Student: The target is a hydrolase from Alphaproteobacteria: MLKALIFDMDGTLVHSDPVHLQAFVEVLGPEGVAVDEHVYRSTIIGRTNESIFATLLPDRTVDEHVAFADEKEAAFRRLALDLKPLDGLLDLLDWAKERGIKVALVTNAPRLNAEHMLDVLSLREHFPVQITIDQVARGKPDPLPYLAALERLGVRADEAVAFEDSPSGMKAAKAASLFSFGVLTGLTAQEMRDVGADATIEDFHAPVLWDELNRRAAG

The starting minibinder is: IRGESPYDLRYAYLRMKKYLKQMEGEMSEFDKETTDKILELFEQYLDGEITAEELYEKYLEVFEYYKENVDPEDNRDLFYAIYYFLQ

Tutor: All structures and binding outcomes here are predicted, not measured.

Student: The first candidate is A81L, in the binder's fourth helix, where alanine rests against target Q135. What does it do to the strength of the complex?

Tutor: Nothing notable is predicted, so the starting design remains the parent sequence. Leucine meets the same Q135, and its extra bulk apparently adds little.

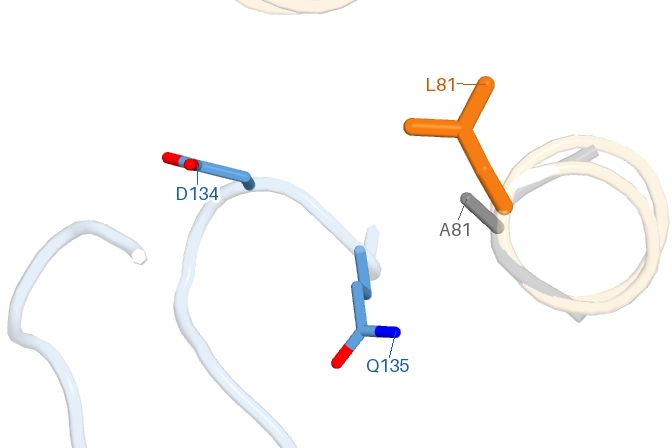
A81L near target D134 and Q135, with the old side chain gray, the new one orange and target residues blue. Throughout, dashed lines are the polar contacts of just the one model drawn; the text counts only contacts that most of the models share.

Student: Binder L14, in the first helix, lies against target D63 and V66. Where does L14R stand relative to the parent sequence?

Tutor: Level in predicted binding, so it is dropped. Arginine keeps the V66 contact and forms a salt bridge with D63, but binder R10 loses its own bridge to D63, probably an even trade.

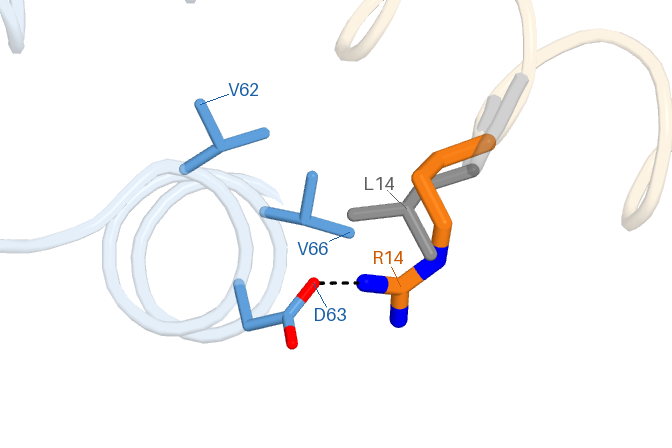
L14R beside target V62, D63 and V66.

Student: Binder Y80, in the fourth helix, leans on target R152. Does Y80W weaken the interaction?

Tutor: No, the modelled interaction is essentially unaffected, and tyrosine stays. Tryptophan reaches target E151 as well as R152, but either aromatic ring seems adequate here.

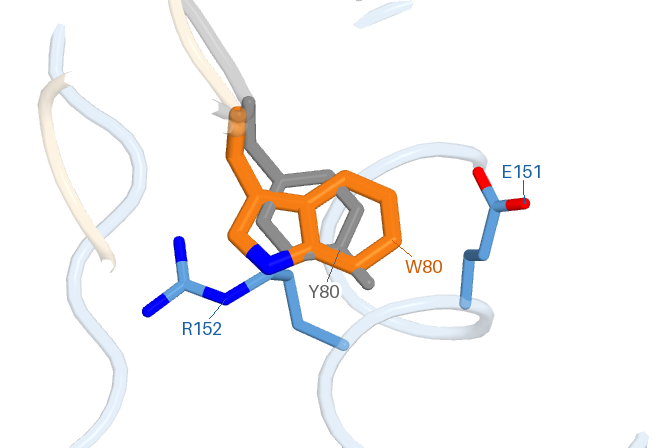
Y80W with target E151 and R152.

Student: Binder Q22, in the first helix, contacts target L112. Is Q22H likely to reinforce the interaction?

Tutor: No, it is expected to stay as is, and glutamine remains. Histidine leaves L112 and only grazes target R111, suggesting that the original contact contributes little.

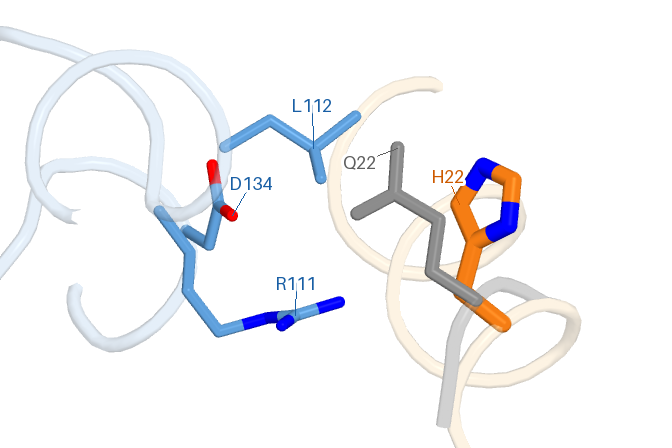
Q22H near target R111, L112 and D134.

Student: Binder F85, in the fourth helix, covers target D134, Q135, V136 and A137, where a helix runs into a loop. Does F85N reduce the binder's hold?

Tutor: No, the predicted hold becomes firmer, and F85N enters the parent sequence. Asparagine touches V136 and hydrogen-bonds to the D134 backbone, while binder Y84 gains a backbone-to-backbone bond with A137. A small amide probably suits this exposed backbone, even though binder R15 loses its bonds to target I133 and A137.

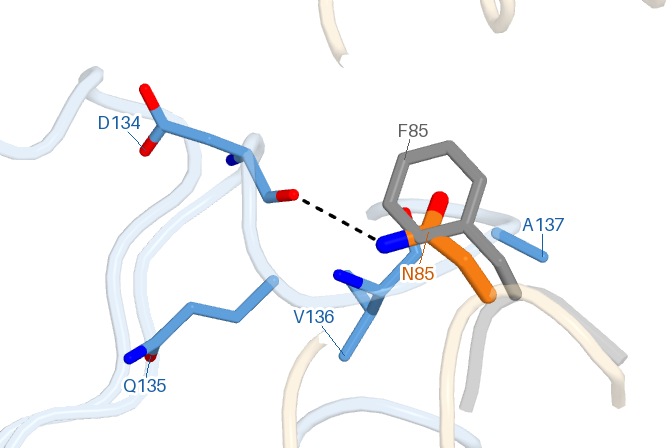
F85N against target D134, Q135, V136 and A137.

Student: What does N85V, replacing that asparagine beside target D134 and V136, do to the strength of the complex?

Tutor: It weakens the complex greatly in the prediction, so asparagine stays. Valine merely brushes target A137, and both new hydrogen bonds disappear. Its side chain cannot donate one, which suggests that the position needs more than a small residue.

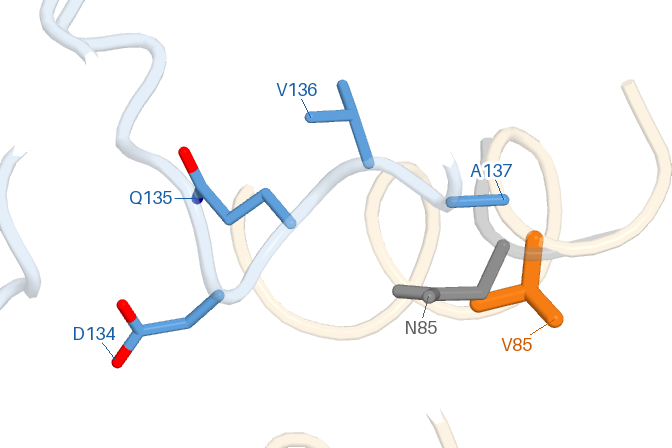
N85V against target D134, Q135, V136 and A137.

Student: Binder Y83, in the fourth helix, hardly reaches target E151. Where does Y83F stand against the parent sequence?

Tutor: Behind it in predicted binding, so tyrosine is retained. Phenylalanine makes equally faint contact with E151, and binder N85 slips off target V136. The hydroxyl may help indirectly, but the contacts give no clear explanation.

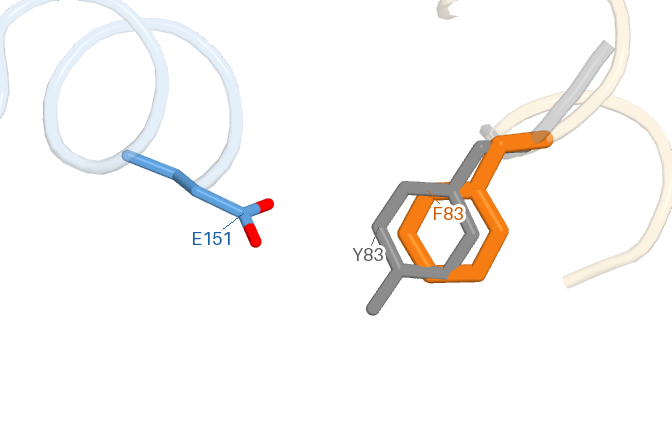
Y83F near target E151.

Student: Binder D77, in the fourth helix, forms a salt bridge with target R152. Does D77W weaken the interaction?

Tutor: No, computed binding is essentially unaffected, and the replacement is set aside. Tryptophan finds no lasting partner and the binder shifts, losing some packing while gaining contacts that include a salt bridge from its K67 to target E151. These changes may cancel out.

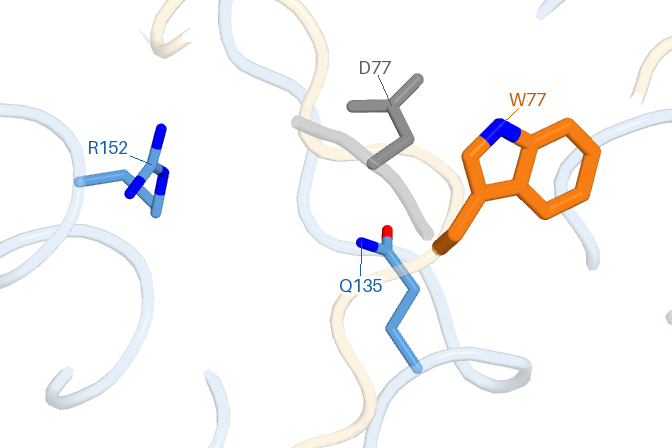
D77W with target Q135 and R152.

Student: Binder K18, in the first helix, lies against target D70 and pairs with its charge. Is K18V likely to reinforce the interaction?

Tutor: No, it is predicted to undermine it, so lysine stays. Short, uncharged valine scarcely reaches target V66 and D70. Losing the charge pair is the likely cost, and the bridge from binder R15 to target E50 also goes.

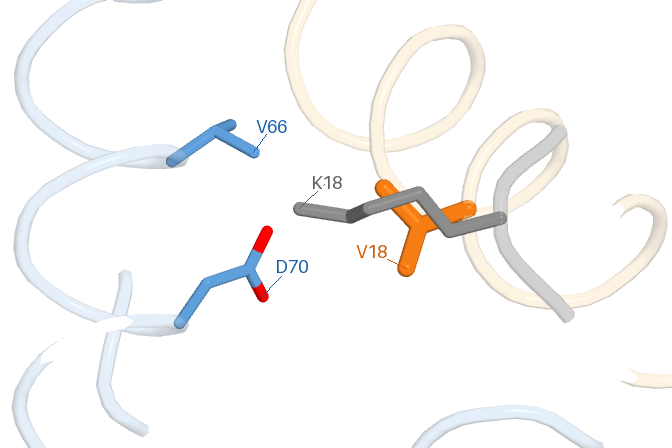
K18V beside target V66 and D70.

Student: The binder's terminal Q87 touches target L144 and hydrogen-bonds through its backbone to target R138. Does Q87M reduce the hold?

Tutor: No, the modelled hold is unaffected, and glutamine remains. Methionine loses L144 but keeps the R138 bond, presumably because a backbone bond depends little on the side chain.

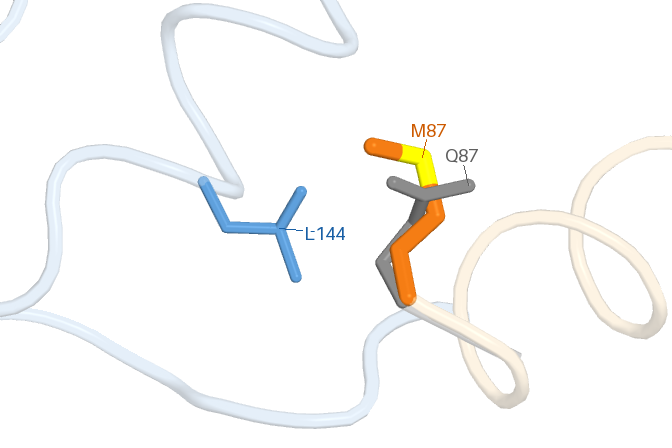
Q87M near target L144.

Student: Binder R76, in the fourth helix, sits close to target R152, another positive charge. What does R76P do to the strength of the complex?

Tutor: It is predicted to strengthen it, and R76P joins the parent sequence. Proline makes only glancing contact with R152, so relief of charge repulsion is the likely benefit. Its stiffening of the backbone could also matter.

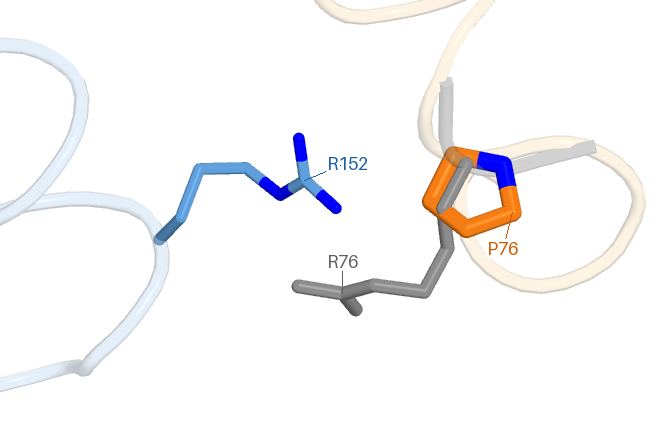
R76P beside target R152.

Student: Binder Y84, in the fourth helix, nestles against target V136 and A148, hydrogen-bonds to E151 and shares a backbone bond with A137. Where does Y84F stand against the parent sequence?

Tutor: Ahead in predicted binding, and it is carried forward. Phenylalanine gives up the E151 hydrogen bond, keeps the other contacts and settles against target E151 and R152. The carbon portions of those charged side chains may suit a plain ring better than one bearing a hydroxyl.

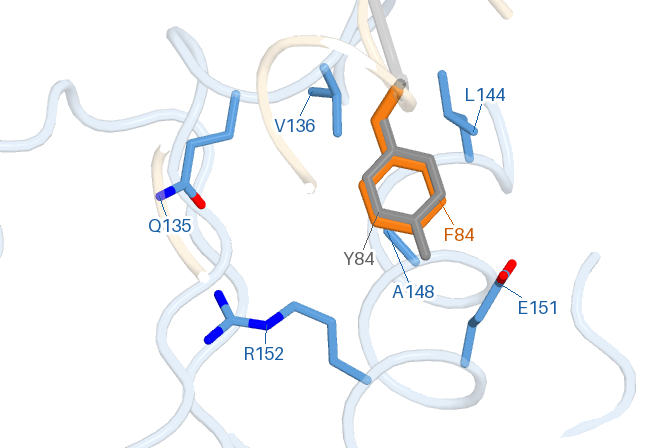
Y84F among target Q135, V136, L144, A148, E151 and R152.

Student: E4, in the binder's opening loop, makes a salt bridge with target R138. Does E4L weaken the interaction?

Tutor: No, the computed interaction tightens, and the parent sequence takes up E4L. Leucine lies against R138. A salt bridge between loops may be worth little when water competes for both charges, whereas leucine can cover arginine's hydrocarbon stem.

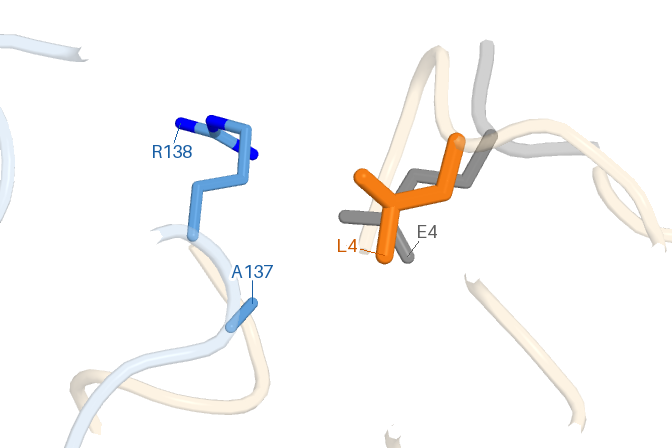
E4L near target A137 and R138.

Student: Binder I1, in the same loop, only skims target A137 and R138. Is I1L likely to reinforce the interaction?

Tutor: No, predicted binding is left as is, and isoleucine stays. Leucine skims the same pair, as seems reasonable for a similar side chain at the interface's edge.

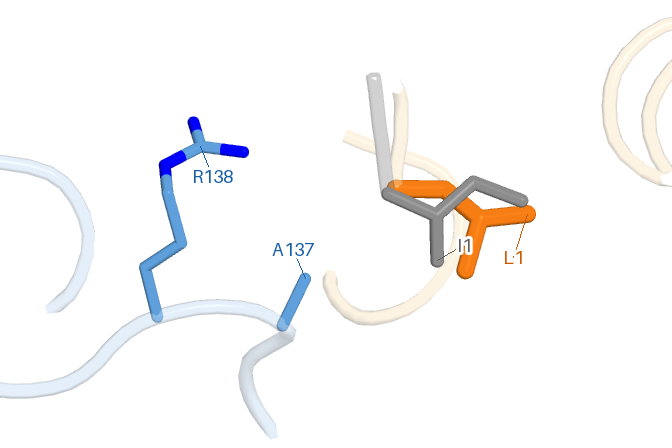
I1L near target A137 and R138.

Student: Back at binder Y83, with its faint contact to target E151, does Y83H reduce the hold?

Tutor: No, the predicted hold is unaffected, so tyrosine remains. Histidine adds a hydrogen bond to E151 without evident benefit. Since it matches tyrosine where phenylalanine falls behind, a polar group on the ring may be useful.

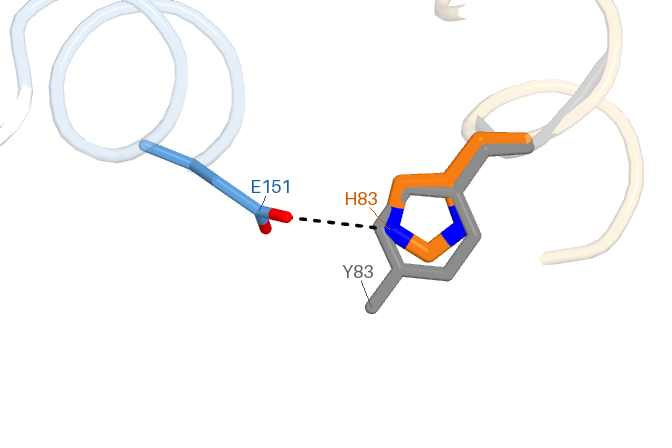
Y83H beside target E151.

Student: Binder R15, in the first helix, forms a salt bridge with target E50 and rests on I133 and D134. What does R15H do to the strength of the complex?

Tutor: It weakens the modelled complex, so arginine stays. Histidine keeps the packing but loses the bridge. Binder D8 now sits near the like-charged E50, and binder Y7 loses its bond to the E50 backbone. Shorter and mostly neutral, histidine probably cannot balance this acidic spot.

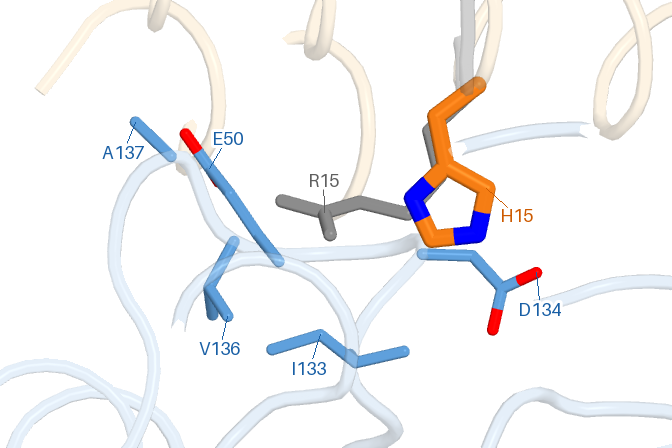
R15H among target E50, I133, D134, V136 and A137.

Student: Which candidate is best overall?

Tutor: The one combining E4L, R76P, Y84F and F85N, predicted to bind far better than the start: IRGLSPYDLRYAYLRMKKYLKQMEGEMSEFDKETTDKILELFEQYLDGEITAEELYEKYLEVFEYYKENVDPEDNPDLFYAIYFNLQ

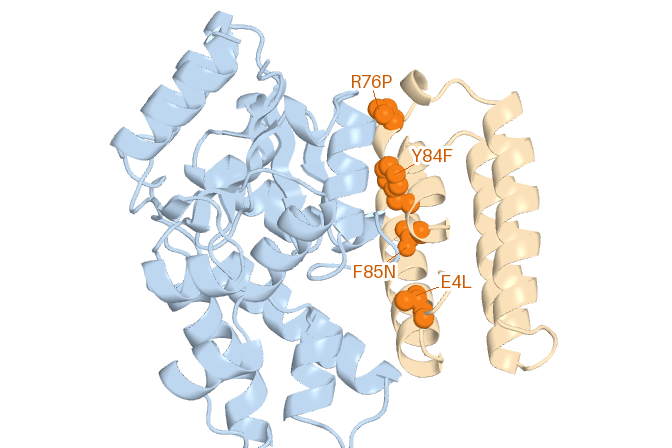
The final complex, with the target pale blue, the binder pale orange and side chains that differ from the start as orange spheres.

Student: What does this target want from a binder?

Tutor: The predictions favor an interface carried by two binder helices. On the first, Y7, Y11 and L14 supply aromatic and aliphatic surfaces for the target helix bearing V62, H65 and V66. Long, positive side chains at binder positions 15 and 18 pair with target E50 and D70.

On the fourth helix, they favor a nonpolar ring at 84 against target V136 and A148, asparagine at 85 to bond with the target's D134 backbone, and perhaps a polar ring at 83. In the opening loop, they prefer leucine to glutamate at 4, against target R138.

They argue against arginine at binder position 76 beside target R152, hydrophobic residues at 85, and shorter, uncharged residues at 15 or 18. Extra bulk at 77, 80 or 81 brings no predicted gain.